Side-chain changes in a minibinder against a NucS domain

The target was an N-terminal PH-like domain-containing protein of the endonuclease NucS type, from a Candidatus Bathyarchaeota archaeon. Its site combined an exposed strand edge with nearby loops, presenting charged, aromatic and small nonpolar side chains.

Target sequence: MTNRKPVDTLENPTNEKAAEFVKSAVSEHKTVILVGNCWVNYKGRASSKLEPGERIVMIKDDGSVLVHRSTGYVPVNWQPAGCMFQTTVKGDNLQVRATRRKPHESVTISFDNVFLVSSMRLLDR

Starting binder, 85 residues: NEIIINGVVIPLDDSSSGSGSEDSPKILSAEYNKDKKEFTIKFKDAQGDKWEFTAKENEGFSFIEYKFPPIRQLIESGKLKIKLQ

The predicted pose of the binder on its target:
């Protein structure tokens, strides 16, 4: 079987469909990209809150998370590898929470409008 | 009027006066909670995103700058200053 289909994408999904998509992709250790209007809360040794704006969020197959805006190479917020993920729909919002235990810290990314969610299984060769 | 955290100076007054550009990072407010030994700043980064950031007064500078890149913008622009001891 040589026919690879490494990428799946939902455009303008409902929050319910996006949540199901993200849960499935993360459980399969896929890389996930979400694009939409979101705000970000970090809690740990310090805390931060990023007000709403349109951003690109990447969940990598090792469980790390990057929050990027459309410019610049440095993420505005991030979590290292090994996060546990909780994806929920709360009211009209999609919420993705990435949590670590050592140290205890979490990043919660909340979308009121998801433009795109994509999952991919990539080979580093 | 300032808060000093491991050599990082957070002004409590408007030290960013005269800078009205949305492309310029700016501290909007700063507070210190003596009971929790925490500081909180609200700021706008160079790209116009608004933040609230809270840390313990004894939190390491390298951790703050590393974990929160928009804070680095404030330092590099001179809106937060480091006093070495």
């Amino acid at each position: 079987m040589t026919n690879r289909k490494p990428v799946d994408t939902l455009e303008n999904p409902t929050n319910e469909k996006a949540a199901e998509f993200v849960k499935s992709a993360v459980s399969e250790h896929k890389t996930v990209i979400l694009v939409g209007n979101c705000w970000v809360n970090y809690k740990g040794r310090a805390s931060s809150k990023l007000e709403p704006g349109e951003r690109i969020v990447m969940i990598k197959d090792d469980g790390s998370v990057l929050v990027h805006r459309s410019t610049g190479y440095v993420p505005v917020n991030w979590q290292p590898a090994g996060c546990m993920f909780q994806t929920t729909v709360k009211g009209d919002n999609l919420q993705v929470r990435a949590t670590r235990r050592k140290p205890h810290e979490s990043v919660t990314i909340s979308f009121d409008n998801v433009f795109l969610v994509s999952s991919m299984r990539l080979l580093d060769r | 009027n300032e808060i000093i955290i491991n050599g990082v100076v957070i002004p409590l007054d408007d030290s960013s006066s005269g800078s009205g550009s949305e492309d310029s990072p700016k501290i909007l407010s700063a507070e210190y909670n003596k009971d929790k030994k925490e500081f909180t700043i609200k700021f706008k980064d160079a790209q116009g995103d608004k933040w609230e950031f809270t840390a313990k007064e004894n939190e390491g500078f390298s951790f703050i700058e590393y974990k929160f890149p928009p804070i680095r913008q404030l330092i590099e622009s001179g809106k937060l200053k480091i006093k070495l001891q």

All complexes were modelled, and every binding outcome is a prediction drawn from those models rather than a measurement. The binder's fifth strand paired with target Ser47, Lys49 and Glu51, while its first helix lay against target Arg45 and Trp78. Each trial changed the binder and was compared with the reference, the best design up to that point.

Trial 1. Q47W/D49L/W51E altered binder Gln47, which hydrogen-bonded to target Arg69; Asp49, which formed salt bridges with target Arg55 and Arg69; and Trp51, which rested on target Ser48, Leu50 and Val76. The result was a predicted loss. Trp47 and Leu49 touched Arg69 without those polar bonds, and Glu51 reached only target Leu50. Leaving the arginines without an acidic partner may have been costly, though no change was isolated.

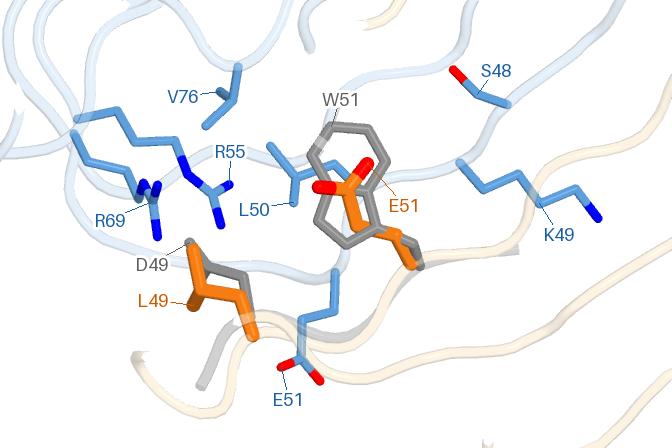
D49L and W51E near target Leu50, Arg55, Arg69 and Val76, with old side chains gray, new ones orange and target residues blue. In every panel, a dashed line is a polar contact in that particular model; some don't hold up in repeat predictions, and the text doesn't count them.

Trial 2. F63W enlarged a ring in the binder's first helix that lay against target Arg45. A predicted gain followed, and this design became the reference. Trp63 contacted both Arg45 and target Ala46, so the broader indole probably covered this loop more fully, with a ring face well suited to arginine's flat, charged group.

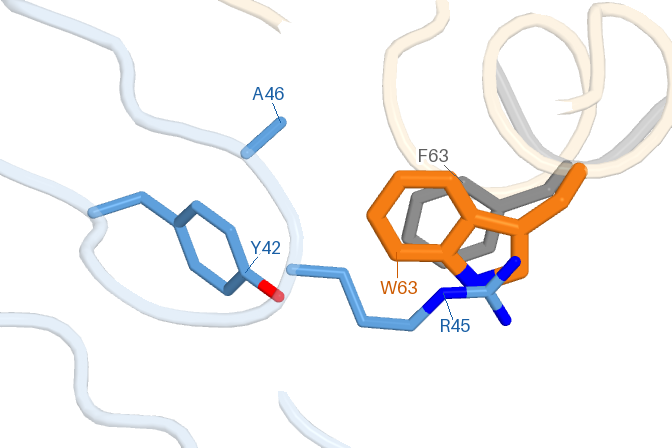
F63W beside target Tyr42, Arg45 and Ala46.

Trial 3. F53I replaced the binder's fifth-strand ring that touched target Ala46. Predicted binding held level, and the reference stayed. Ile53 only grazed target Ser47 and Ser48, while binder Trp63 picked up target Tyr42. Such adjustments may have offset the missing ring.

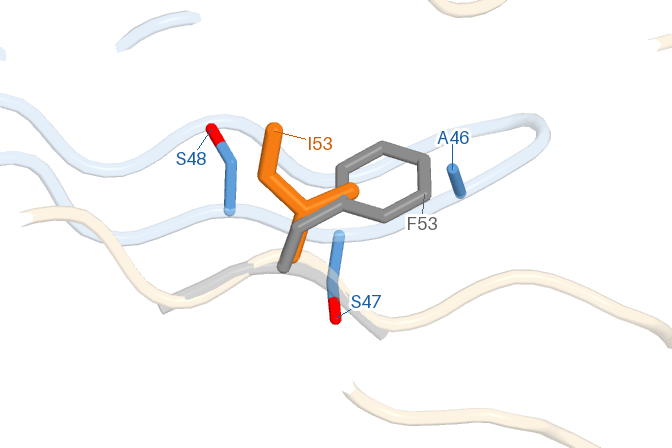
F53I with target Ala46, Ser47 and Ser48.

Trial 4. G48H added a side chain at binder Gly48, a fifth-strand position with no lasting target contact. The prediction was essentially unchanged, so glycine remained. His48 made no steady contact either, which likely explains the indifference.

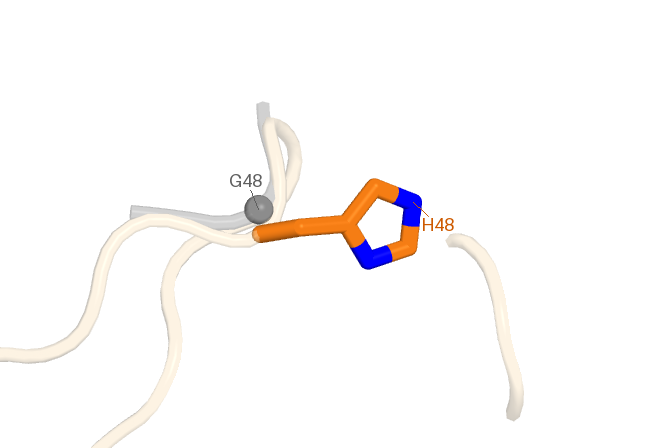
G48H, with no target residue near enough to draw.

Trial 5. W51Y/E52R/F68R changed binder Trp51, over target Leu50 and Val76; Glu52, whose backbone paired with target Lys49; and the loop residue Phe68, against target Tyr42, Ala46 and Ser48. The predicted loss was large. The binder could no longer be placed reliably, so its new contacts were unknown. Putting a charge in place of the well-packed Phe68 was one plausible cause among the three changes.

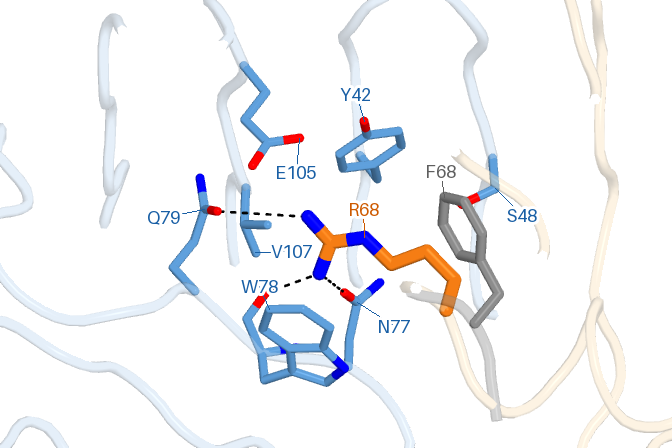
F68R with target Tyr42, Ser48, Trp78 and Glu105.

Trial 6. E59Q neutralized a binder loop residue that formed a salt bridge with target Arg45. This produced neither a predicted gain nor a loss, and Glu59 was kept. Gln59 scarcely reached the arginine, suggesting that the ion pair had contributed little, as is common where water competes for charges.

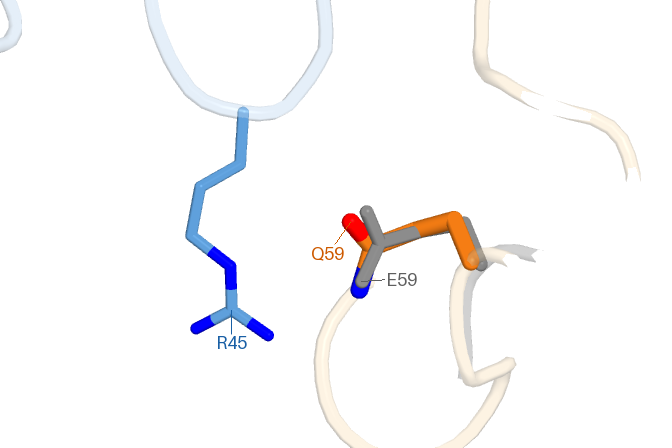
E59Q beside target Arg45.

Trial 7. K50R/W51F/Y66F combined conservative changes at binder Lys50, backbone-paired with target Glu51; Trp51, on target Ser48, Leu50 and Val76; and Tyr66, on target Trp78. Predicted binding stayed about the same, and none was adopted. Arg50 preserved the pairing, Phe51 gave up only Ser48, and Phe66 kept Trp78 while adding a backbone hydrogen bond to it. Similar chemistry apparently did similar work.

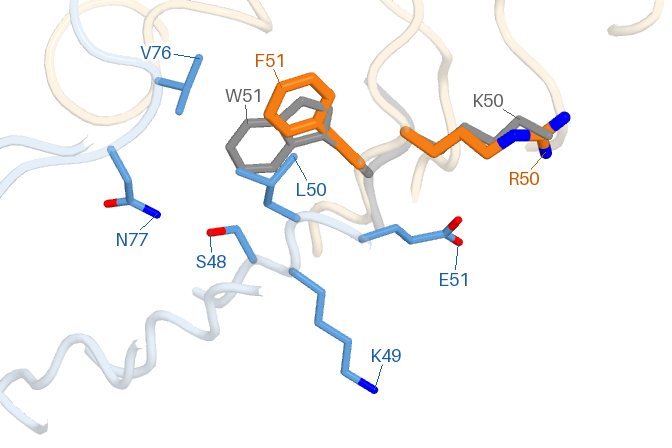
W51F and K50R with target Ser48, Leu50, Glu51 and Val76.

Trial 8. D45P/Q47S/F53L changed binder Asp45 and Gln47, which respectively brushed and hydrogen-bonded to target Arg69, along with Phe53 on target Ala46. A large predicted loss resulted. Pro45 leaned on Arg69, Ser47 and Leu53 made only faint contacts, and binder Asp49 lost its salt bridge to Arg69. Proline, lacking a backbone NH, may have distorted the binder's fourth strand, but the changes could not be separated.

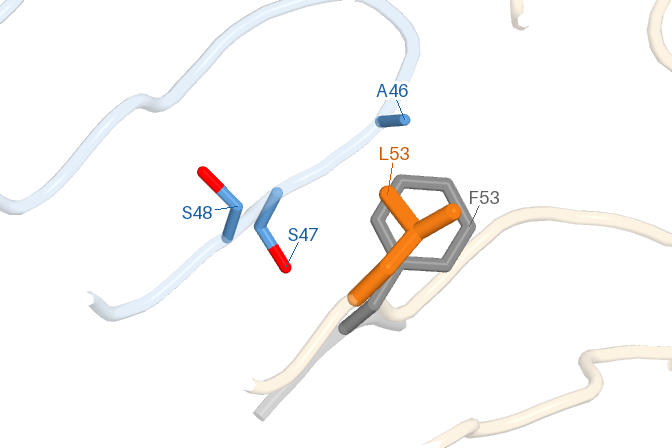
F53L with target Ala46, Ser47 and Ser48.

Trial 9. W63E put an acid where the binder's indole covered target Arg45 and Ala46. The models showed a large predicted loss. Glu63 formed a salt bridge with Arg45 but no longer touched Ala46. Matching the charge was apparently a poor substitute for a broad aromatic surface.

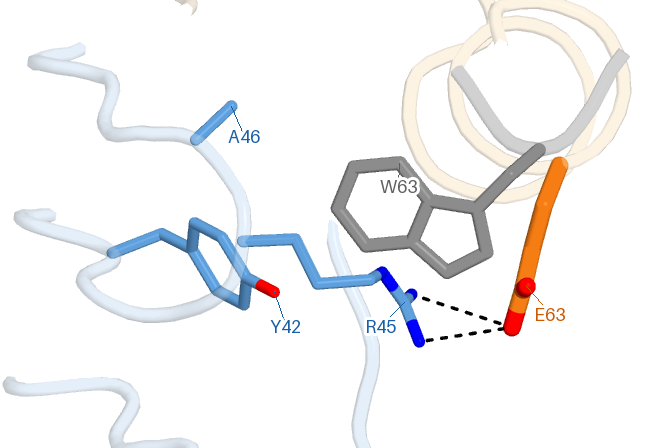
W63E beside target Tyr42, Arg45 and Ala46.

Trial 10. K50R/F61K/I64L changed binder Lys50, paired with target Glu51, and the first-helix residues Phe61 and Ile64, neither in steady contact with the target. The combination gave a predicted gain and became the reference. Arg50 made the same contacts as lysine, while Lys61 and Leu64 still made no lasting ones. Elsewhere, binder Phe53 took over target Ser48 from Phe68, and binder Pro69 reached target Trp78. The helix may have settled differently, but the contacts did not show which change helped.

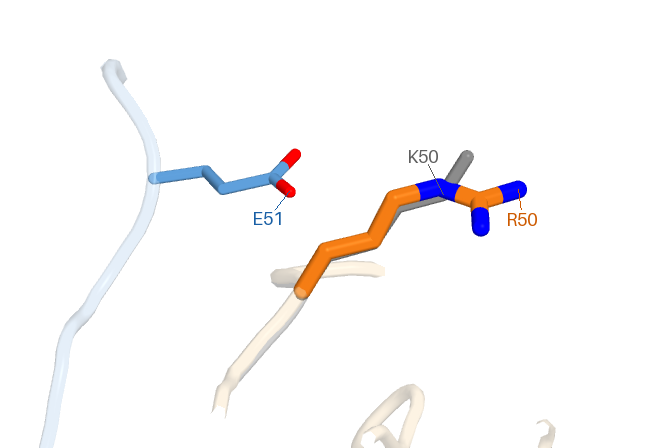
K50R beside target Glu51.

Trial 11. I5V shortened a side chain in the binder's first strand that had no steady contact with the target. No predicted difference of note emerged, and isoleucine stayed. Val5 also remained off the interface, where one methyl group presumably mattered little.

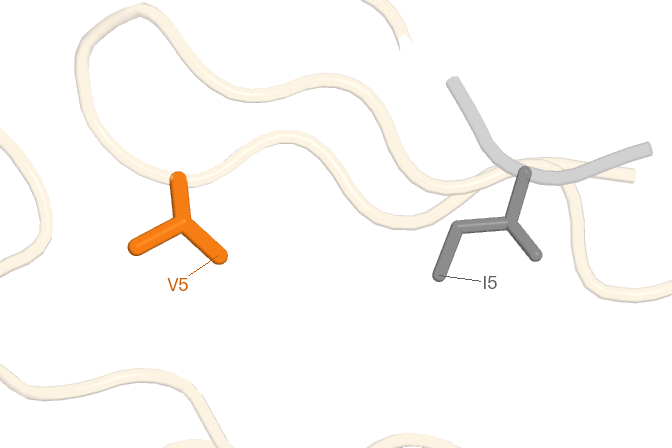
I5V, with the old binder laid onto the new pose and no target residue near enough to draw.

Trial 12. Y66I removed the binder helix ring that rested on target Trp78. The predicted outcome was a tie, leaving Tyr66 in place. Ile66 made a backbone hydrogen bond to Trp78, although both it and binder Pro69 lacked packing against that residue. A ring here therefore seemed optional.

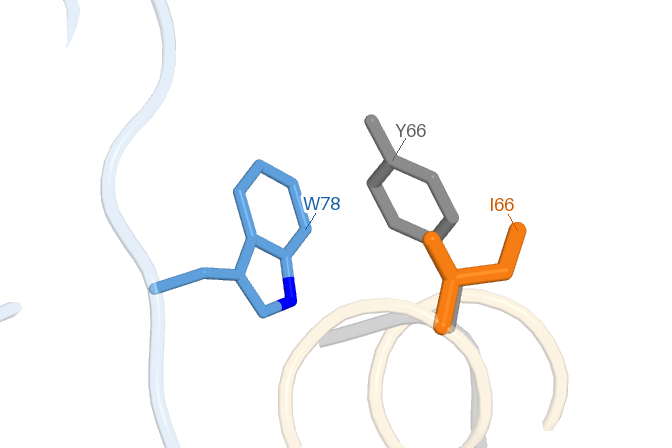
Y66I beside target Trp78.

Trial 13. W63A reduced the binder side chain over target Arg45 and Ala46 to a methyl group. It brought a large predicted loss. Ala63 hardly met Arg45, binder Glu59 lost its salt bridge, and binder Phe53 and Tyr66 slipped off target Ser48 and Trp78, respectively. Taken with phenylalanine and glutamate, this suggested that a large ring at 63 both covered the loop and steadied neighboring contacts.

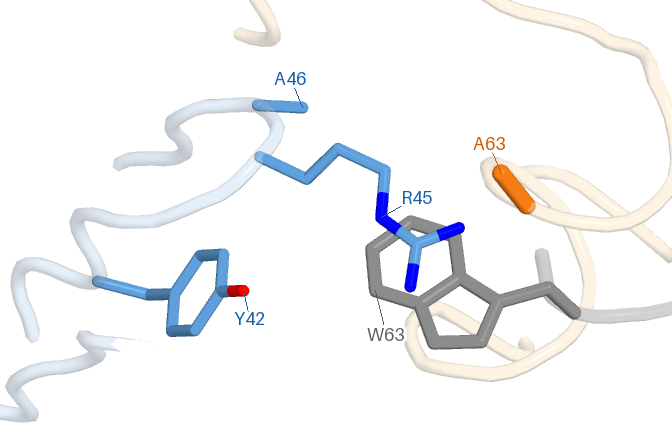
W63A beside target Tyr42, Arg45 and Ala46.

Trial 14. F68H swapped the binder loop ring lying against target Tyr42 and Ala46 for an imidazole. Here the prediction was a large loss. His68 retained only Tyr42, and binder Phe53 and Pro69 lost target Ser48 and Trp78, respectively. The smaller, more polar ring probably filled this nonpolar spot poorly, consistent with the arginine-containing variant in trial 5.

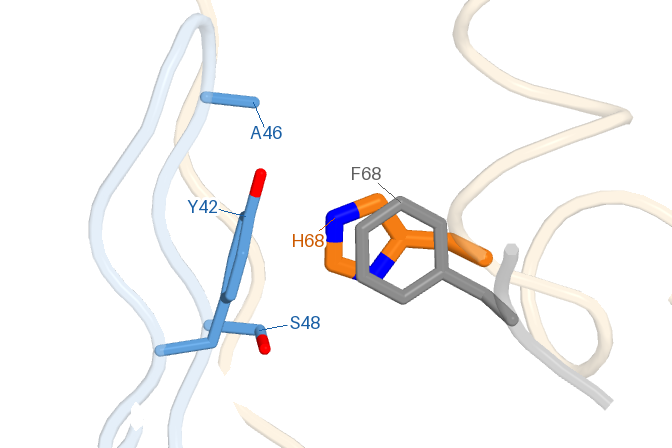
F68H with target Tyr42, Ala46 and Ser48.

Trial 15. W51H placed an imidazole where binder Trp51 spanned target Ser48, Leu50 and Val76. Predicted binding was little affected, and the reference stood. His51 touched only Leu50, so the indole's wider reach seemed dispensable. This agreed with the phenylalanine in trial 7 and made lost packing at 51 a less likely explanation for trials 1 and 5.

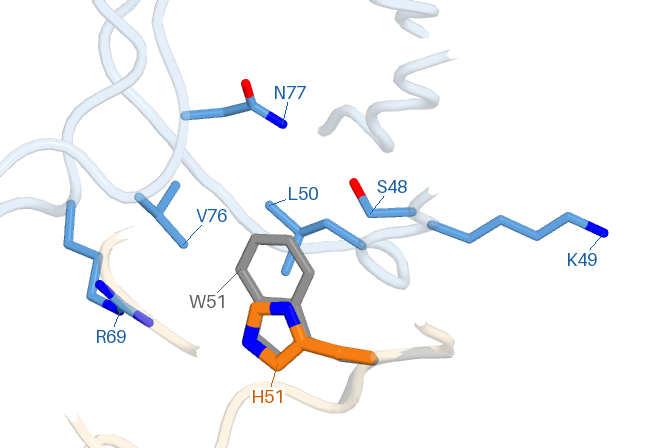
W51H with target Ser48, Leu50 and Val76.

Trial 16. D49S/F53V/P69S shrank binder Asp49, salt-bridged to target Arg55 and Arg69; Phe53, on target Ala46 and Ser48; and Pro69, in the second helix against target Val74 and Trp78. Together they gave a predicted loss. Ser49 offered just a hydrogen bond to Arg69, Val53 made marginal contact, and binder Ser69 traded packing for a hydrogen bond to the backbone of target Pro75. As in trial 1, removing Asp49 coincided with a loss, without being proven its cause.

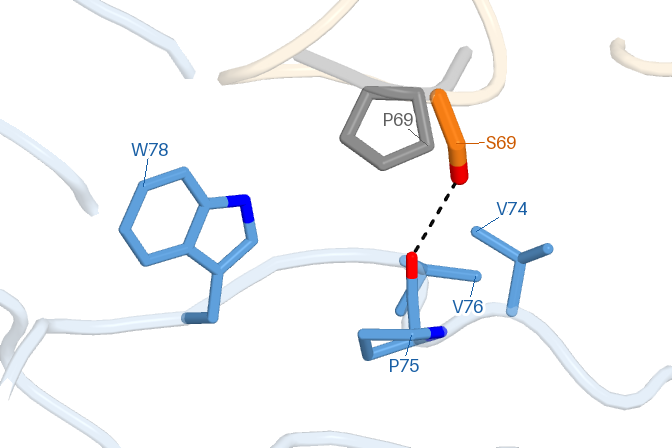
P69S with target Val74, Pro75, Val76 and Trp78.

The best design came from trial 10 and carried K50R/F61K/F63W/I64L. It showed a large predicted gain over the start, with a confidently modelled interface.

Final binder: NEIIINGVVIPLDDSSSGSGSEDSPKILSAEYNKDKKEFTIKFKDAQGDRWEFTAKENEGKSWLEYKFPPIRQLIESGKLKIKLQ

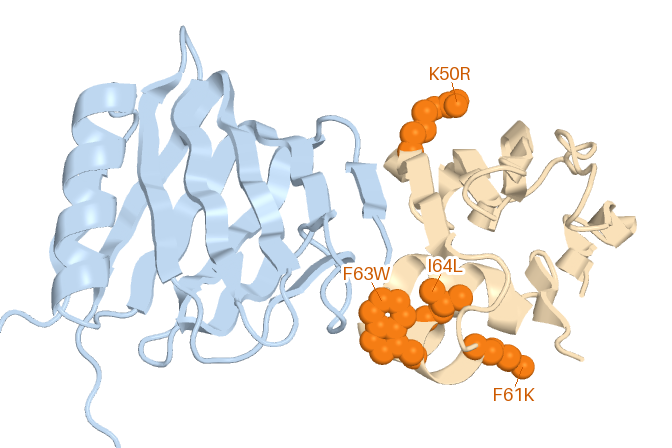
The final complex, with the target pale blue, the binder pale orange and side chains that differ from the start as orange spheres.

For this target, the predictions favored a binder strand paired with target Ser47, Lys49 and Glu51, supported by two aromatic anchors. Binder position 63 did best with tryptophan over target Arg45 and Ala46, and position 68 with phenylalanine against target Tyr42 and Ala46. On weaker evidence from combined changes, they favored an acid at 49 facing target Arg55 and Arg69, and Arg50, Lys61 and Leu64 as a set. Binder Lys67 also contacted target Trp78, Gln79 and Glu105 but was never varied.

Binder positions 51, 53, 59 and 66 each tolerated a single change that reduced their contacts. The predictions argued against a small or acidic side chain at 63, a polar one at 68, and combinations that stripped polar partners from target Arg69.